# Editing an antibody against a bacterial DUF4911 protein

Our target was a small bacterial protein containing a DUF4911 domain. The site was a mostly helical surface, where aromatic and aliphatic side chains lay beside a cluster of charged ones.

The target sequence: MDTISLLIQIPPQEIAYLSFVLESYEGVAVSRTVDPHKGLVELMVSPHLREEIDAILKDLTREFTVQEVTPAATG

We began with this antibody Fv: VH: EVQLVQSGAEVKKPGASVKVSCKASGYTYDVRRIHWVRQAPGQGLEWIGGIRPVFQYPVYRRKFQGRVTMTADTSTSTVYMELSSLRSEDTAVYYCARRPFLSDTVVWGQGTLVTVSS VL: DVQVTQSPSSLSASVGDRVTITCRSSQSTYDENIYIYFSWYLHKPGKAPQLLIYEDSNRASGVPDRFSGSGSGTDFTLTISSLQPEDFATYYCMQEKGGKQTFGQGTKVEIK

In silico complex, binder last:
């Protein structure tokens, strides 16, 4: 499988909107809700579309928080 | 290419309501918020609010809260702005506008003159 | 609601002059997870506003190099390095935060 997994945190009420945005850009990413109460969403992105998904996520920051989540280095 | 086409000019009496439409042509899956901005004679630009056509989640400037309603009909690619309890100071040209995704431009409708007079 | 104040309200200038317009956002509480974006628009009577600068300092497509935007925090500046005849217009800054827009009151640039 040739995909990148990006874990992001957004306001929970924005999860459905994110899904519609991604669907509007056919095949840019597949999203999976990891934790609906925390707004934790996993994006599965083809490597060659990484710049496009980054642009989409940046643009969404005009309306709500989008934060990439990384595991704690020691945690 | 997306164009925004607004409904025609309106003349209303104080206390009435007006509903202005803004139709996107050149169909897209663009789920971007469409904004409404007005300019009264001799005044600057004033943001009224904006709506995402999908989910119809409007945000309004506080000044208009309670008097403005924004709705959308995604099957016709049309958004609406309704302003109630009209006053003479609501006389203005009303514009819809949006920025297409991944674009460094803003698309504006042609404007709709609303005149409120007795 | 945020207030956005432009200075000056109007100015007189000649072709070739350097023009500076400033914009200040009031009462902005910094939210580390919600970005604040500033834009500059040119507006002439009878026409829709034209985007000049977006995301604080980026020139929109087709906008000449004489237009530049700069600033940080709550203070932003539009500079026109050498005013041209077509630049006599009213200029607006606009703040975007959380899906809401706030226009400044405008700066009218008139021929001296």
């Amino acid at each position: 499988m040739d995909t990148i997994s990006l874990l992001i945190q957004i306001p929970p009420q924005e999860i459905a909107y994110l899904s519609f945005v991604l669907e509007s850009y056919e095949g840019v990413a597949v999203s999976r809700t990891v934790d609906p109460h925390k707004g934790l969403v996993e994006l599965m992105v083809s490597p060659h579309l990484r710049e496009e998904i980054d642009a989409i996520l940046k643009d969404l920051t005009r309306e709500f928080t989008v934060q990439e989540v990384t595991p704690a280095a020691t945690g | 290419e997306v164009q925004l086409v607004q409904s025609g000019a309106e003349v209303k009496k104080p206390g009435a309501s007006v509903k202005v439409s803004c139709k996107a042509s050149g169909y897209t899956y663009d789920v971007r918020r469409i904004h409404w901005v007005r300019q009264a004679p001799g005044q600057g630009l004033e943001w009224i609010g904006g709506i995402r056509p999908v989910f119809q989640y409007p945000v309004y400037r506080r000044k208009f809260q309670g008097r403005v309603t924004m709705t959308a009909d995604t099957s016709t690619s049309t958004v609406y702005m309704e302003l109630s309890s009209l006053r003479s100071e609501d006389t203005a040209v009303y514009y819809c506008a949006r920025r297409p995704f991944l674009s460094d431009t803003v698309v504006w409708g042609q404007g709709t003159l609303v005149t409120v007079s007795s | 609601d945020v207030q956005v104040t432009q200075s000056p309200s109007s100015l007189s200038a000649s072709v070739g002059d350097r023009v500076t317009i400033t914009c200040r956002s009031s009462q902005s509480t910094y939210d580390e997870n919600i970005y604040i974006y500033f834009s500059w628009y040119l507006h002439k009577p009878g026409k829709a506003p034209q985007l000049l600068i977006y995301e604080d300092s980026n020139r929109a497509s087709g906008v000449p190099d004489r237009f530049s935007g700069s600033g940080s925090g709550t203070d932003f500046t539009l500079t026109i390095s050498s005013l041209q005849p077509e630049d006599f217009a009213t200029y607006y800054c606009m703040q975007e935060k959380g899906g809401k827009q706030t226009f400044g009151q405008g700066t009218k640039v008139e021929i001296k």

All the structures and binding effects here were predicted by computer, and none was measured. A script chose the edits, applying each set to the best design so far, which I'll call the reference. Numbering runs sequentially along each chain. Binder residues carry VH or VL, and unlabelled residues belong to the target.

## 1. VH R52Q/VL G99S

VH R52, in CDR-H2, formed salt bridges with E14 and E63 and leaned on Y17. VL G99, in CDR-L3, shared a backbone hydrogen bond with R62. Predicted affinity decreased. Glutamine still touched Y17 but lost both bridges, the likeliest cost, while serine's backbone bonded to E63 instead.

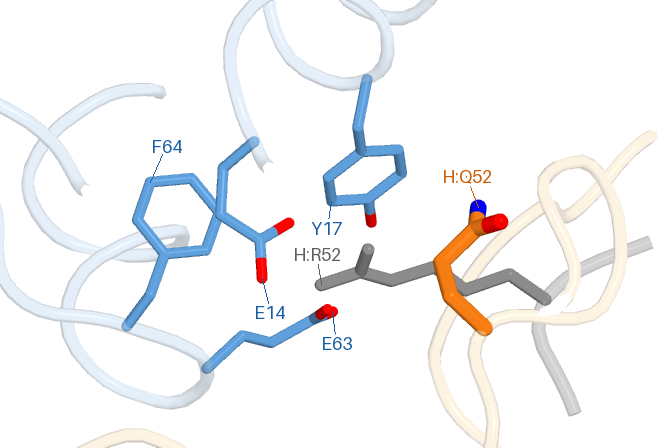
VH R52Q near E14, Y17 and E63, with the old side chain gray, the new one orange and target residues blue. Here and below, any dashes link polar atoms that lie close in one sampled model; the text follows the consensus of the predictions, so the two can differ.

## 2. VH F55R/VL Y35W

VH F55, in CDR-H2, covered A16, Y17 and F20, and VL Y35, in CDR-L1, rested on T61. Predicted binding was about the same. Arginine kept only F20, and tryptophan stayed on T61. The contacts don't explain why the lost packing cost so little.

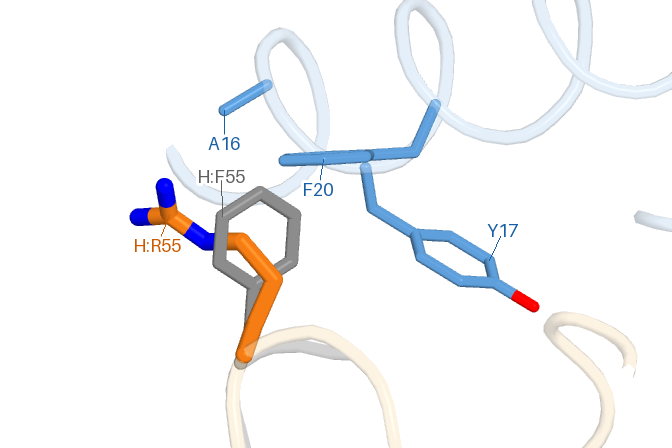
VH F55R beside A16, Y17 and F20.

## 3. VH V31A/VL E96T

VH V31, in CDR-H1, touched Y17 and V21, its backbone hydrogen-bonded to Y17. VL E96, in CDR-L3, formed a salt bridge with R62. Predicted binding was weaker. Alanine touched Y17 and F20 without the hydrogen bond, and threonine hardly reached R62. Either loss could have mattered.

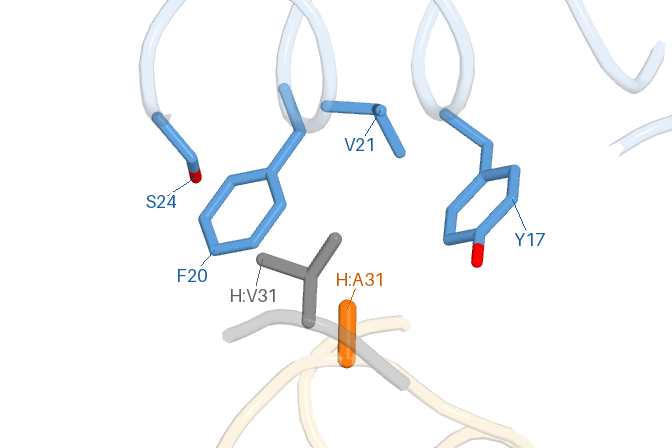
VH V31A among Y17, F20 and V21.

## 4. VH R52K/R99W

VH R52 bridged both glutamates, while VH R99, in CDR-H3, pressed against the similarly charged R62. Predicted affinity decreased. Lysine bridged only E14, and tryptophan merely grazed R62. The lost contacts may have outweighed any relief from repulsion.

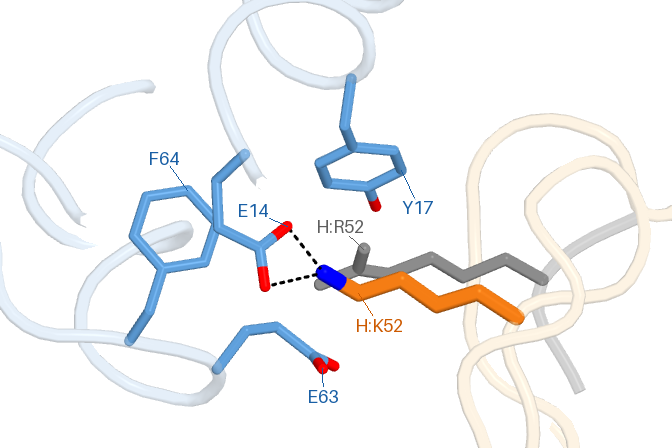
VH R52K with E14, Y17 and E63.

## 5. VH R52K/VL G98A

The same lysine now came with an edit at VL G98, whose backbone bonded to that of R62. The variant had weaker predicted binding. Lysine touched E63 but bridged only E14, and alanine lost the backbone bond. Arginine's broad charged group probably spanned two acids better.

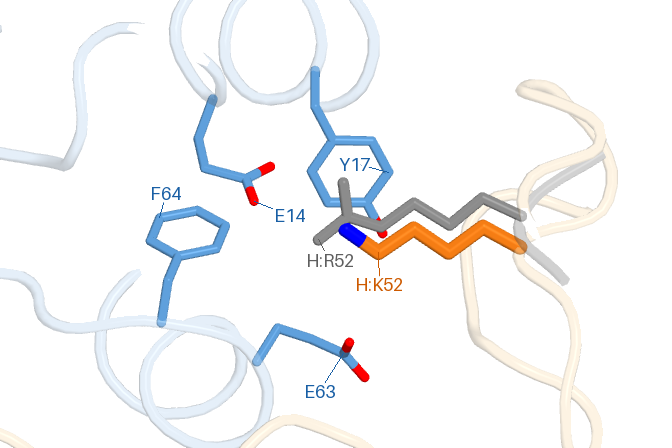
VH R52K facing E14, Y17 and E63.

## 6. VH R52D/R99E

Here two charges were reversed, one facing E14 and E63, the other facing R62. Predicted affinity decreased sharply. No reliable complex emerged, so we can only infer that placing aspartate beside two glutamates was repulsive.

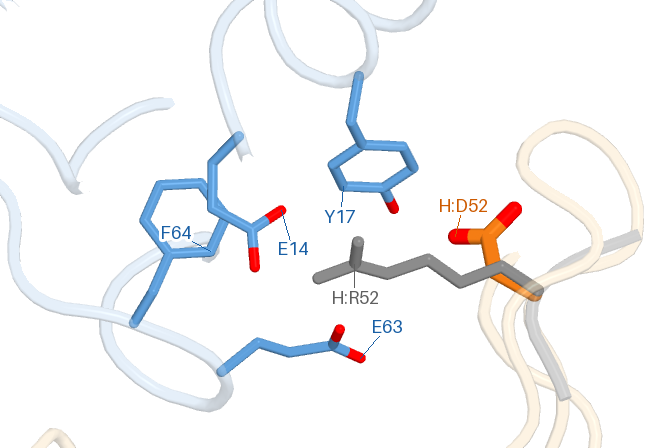
VH R52D laid onto the reference pose, near E14 and E63.

## 7. VH R33N/VL Y35F

VH R33, in CDR-H1, supplied another salt bridge to E63, and VL Y35 lay against T61. Predicted binding was far weaker. Asparagine touched E63 without a charge to offer, phenylalanine stayed on T61, and VL G98 lost its backbone bond. The missing bridge was a plausible cause, though not an isolated one.

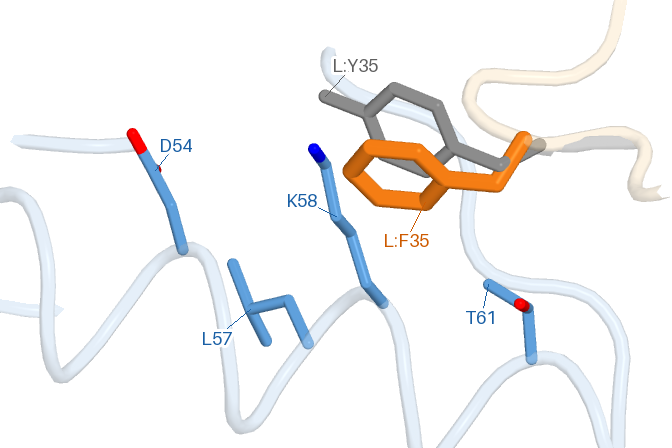
VL Y35F near K58 and T61, with the old binder laid onto the new pose.

## 8. VH R99H/VL G98L

Both positions met R62, VH R99 with a like charge and VL G98 through its backbone. Predicted affinity increased, and this variant became the reference. Histidine hydrogen-bonded to R62, while leucine kept the backbone bond and added packing against E63 and F64. Reduced repulsion and extra buried surface may both have helped.

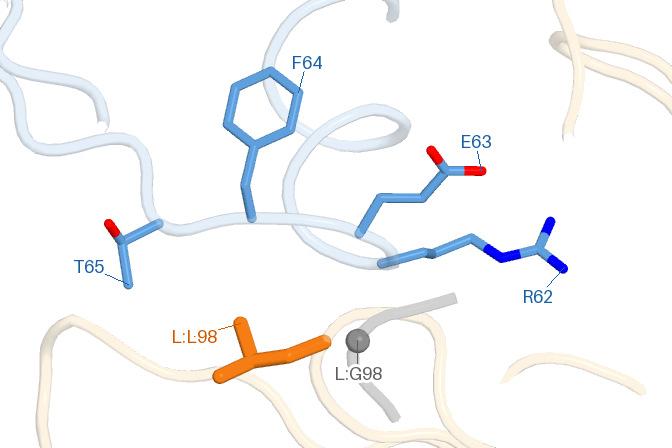
VL G98L alongside R62, E63 and F64.

## 9. VH V31L/Y57N

VH V31 now touched Y17 and F20, while VH Y57, in CDR-H2, had no steady partner. Predicted affinity was essentially unchanged, so the reference stood. Leucine retained the backbone bond to Y17 and shifted onto V21, perhaps an even trade. Asparagine found no partner either.

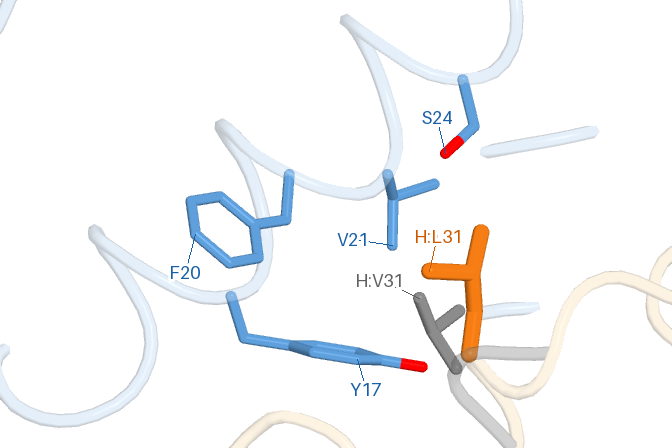
VH V31L beside Y17, F20 and V21.

## 10. VH F101K/VL G99Y

VH F101, in CDR-H3, nestled among V21, Y25, D59 and L60, and VL G99 bonded to the R62 backbone. Predicted binding weakened. Lysine bonded to the S24 backbone but packed only against Y25. Tyrosine kept the backbone bond and reached E63. That largely hydrophobic patch probably suited phenylalanine better than lysine.

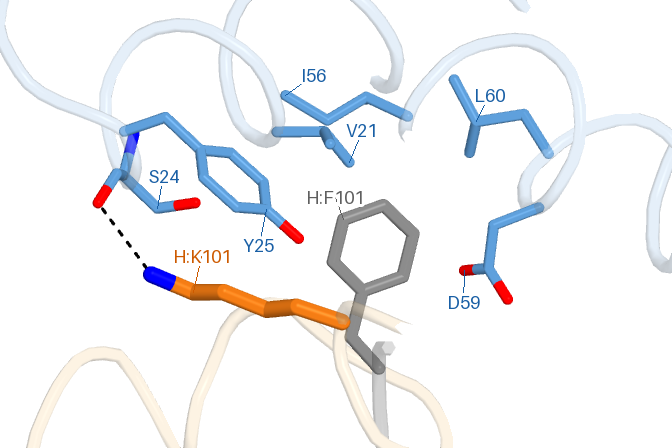
VH F101K among V21, S24, Y25 and L60.

## 11. VH R32S/VL E96D

VH R32, in CDR-H1, bridged D59 and E63 but sat near the positive R62, which VL E96 bridged. Predicted binding was stronger, giving us a new reference. Both shorter residues scarcely touched the target, while VH R33 gained packing on E63 and VL Y37 on T61. Why would losing salt bridges help? Perhaps charge crowding around R62 eased, but the contacts don't settle it.

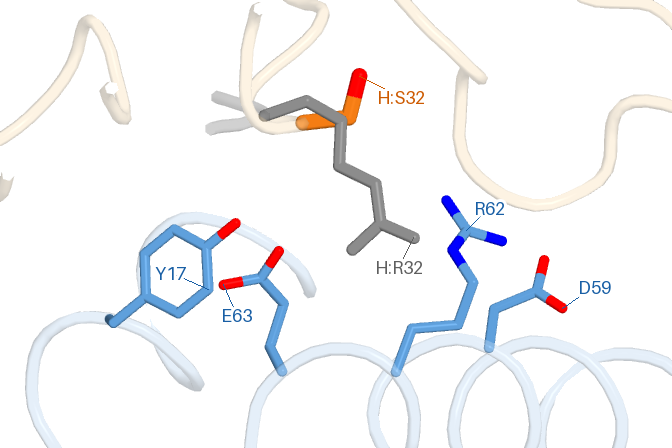
VH R32S near D59, R62 and E63.

## 12. VL E55Y/D96E

VL E55, in CDR-L2, bridged K58 and R62 but lay near the negative D59. VL D96 only brushed R62. Predicted affinity increased, and both edits were carried forward. Tyrosine lay against K58 and R62 and hydrogen-bonded to D59 and R62, plausibly replacing repulsion with a neutral fit. The restored glutamate packed against R62, though close to E63, and may also have contributed.

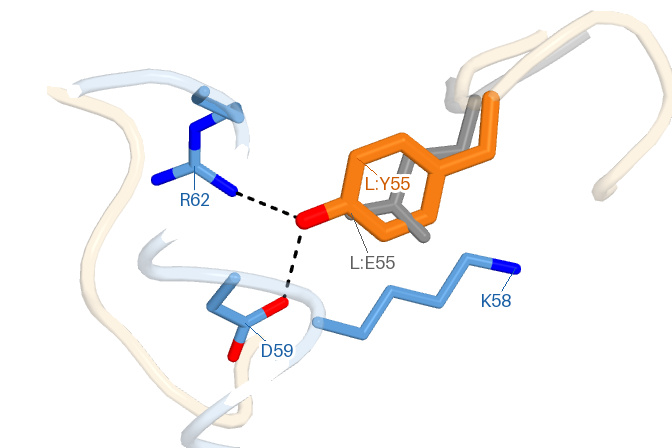
VL E55Y with K58, D59 and R62.

## 13. VL Y35F/K97Q

VL Y35 rested on T61, and VL K97, in CDR-L3, grazed R62. Predicted binding came out weaker. Phenylalanine had no steady contact, while glutamine remained peripheral. The hydroxyl may have helped position the ring, although phenylalanine had reached T61 in variant 7.

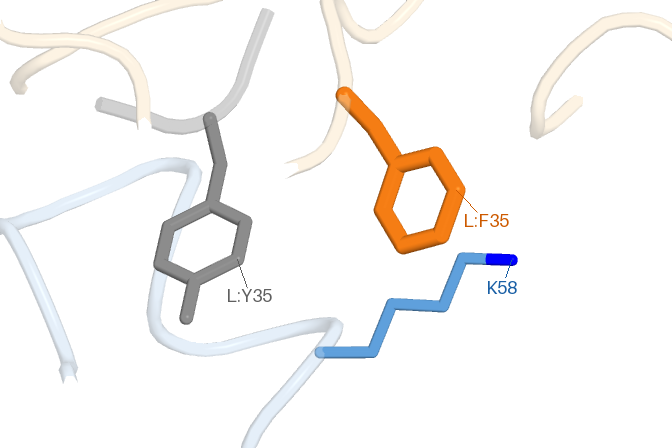
VL Y35F near K58, with the old binder laid onto the new pose.

## 14. VL Y35R/E96H

These edits replaced the ring on T61 and the glutamate against R62. There was a large decrease in predicted affinity, and no dependable binding arrangement. Adding positive charge and removing negative charge near R62 may have been unfavorable.

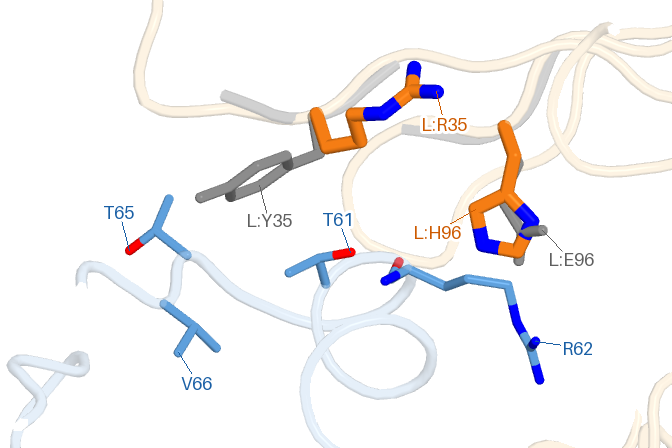
VL Y35R/E96H laid onto the reference pose, near T61 and R62.

## 15. VH R52Q/F101M

VH R52 still held its two glutamates, and VH F101 its hydrophobic patch. Predicted binding was much weaker. Glutamine kept only Y17, while methionine retained V21, D59 and L60 but lost Y25. Losing the bridges and the aromatic contact together probably added up.

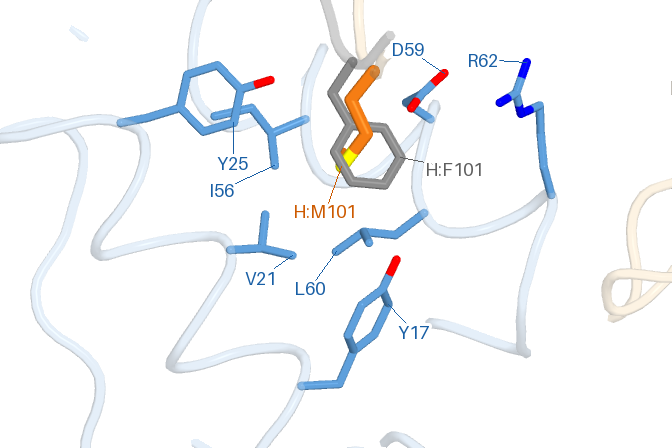
VH F101M among V21, Y25, D59 and L60.

## 16. VH R52M/VL L98W

The bridging arginine was changed along with the leucine on F64. Predicted affinity decreased steeply. Methionine touched only Y17, and tryptophan kept the backbone bond but lost F64. VL Y37 also lost T61, and VL Y55 its hydrogen bond to R62. Beyond the missing bridges, the bulky ring may have displaced VL.

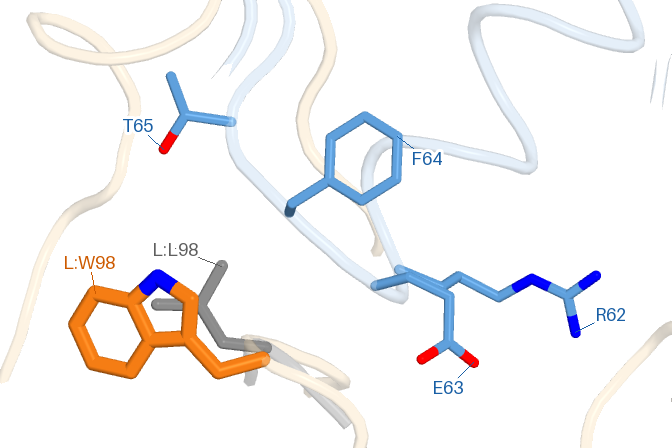
VL L98W beside R62, E63 and F64.

## 17. VH R52W/F101K

Tryptophan replaced the arginine between E14 and E63, and lysine replaced the ring against V21, Y25 and L60. Predicted binding was far weaker, with no trustworthy pose. Each patch had presumably lost the chemistry that complemented it.

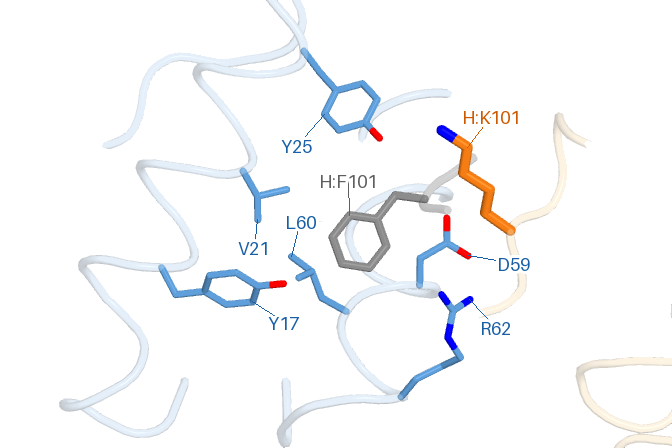
VH F101K laid onto the reference pose, near V21, Y25 and L60.

## What the predictions favored

Variant 12 was the best design, with far stronger predicted binding than the start and a confidently modelled interface. It carried VH R32S/R99H and VL E55Y/G98L.

Its sequences: VH: EVQLVQSGAEVKKPGASVKVSCKASGYTYDVSRIHWVRQAPGQGLEWIGGIRPVFQYPVYRRKFQGRVTMTADTSTSTVYMELSSLRSEDTAVYYCARHPFLSDTVVWGQGTLVTVSS VL: DVQVTQSPSSLSASVGDRVTITCRSSQSTYDENIYIYFSWYLHKPGKAPQLLIYYDSNRASGVPDRFSGSGSGTDFTLTISSLQPEDFATYYCMQEKLGKQTFGQGTKVEIK

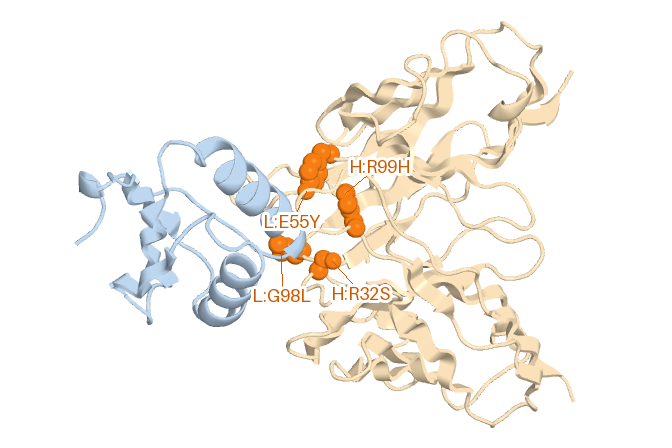
The final complex, with the target pale blue, the binder pale orange and side chains that differ from the start as orange spheres.

So what did this target want? The predictions favored arginines at VH 52 and VH 33 for the acidic patch at E14 and E63, and phenylalanine at VH 101 against V21, Y25 and L60. Around R62 they favored largely neutral partners: histidine at VH 99, tyrosine at VL 55 and a small serine at VH 32. VL L98 and VL G99 held the R62 backbone, with the leucine reaching F64, while VL Y35 and VL Y37 covered T61.

The predictions argued against crowding R62 with positive charge, putting lysine on the hydrophobic patch, or replacing VH R52, since every variant lacking it had weaker predicted binding. Because the edits came in pairs, each of these single-position preferences remained an inference.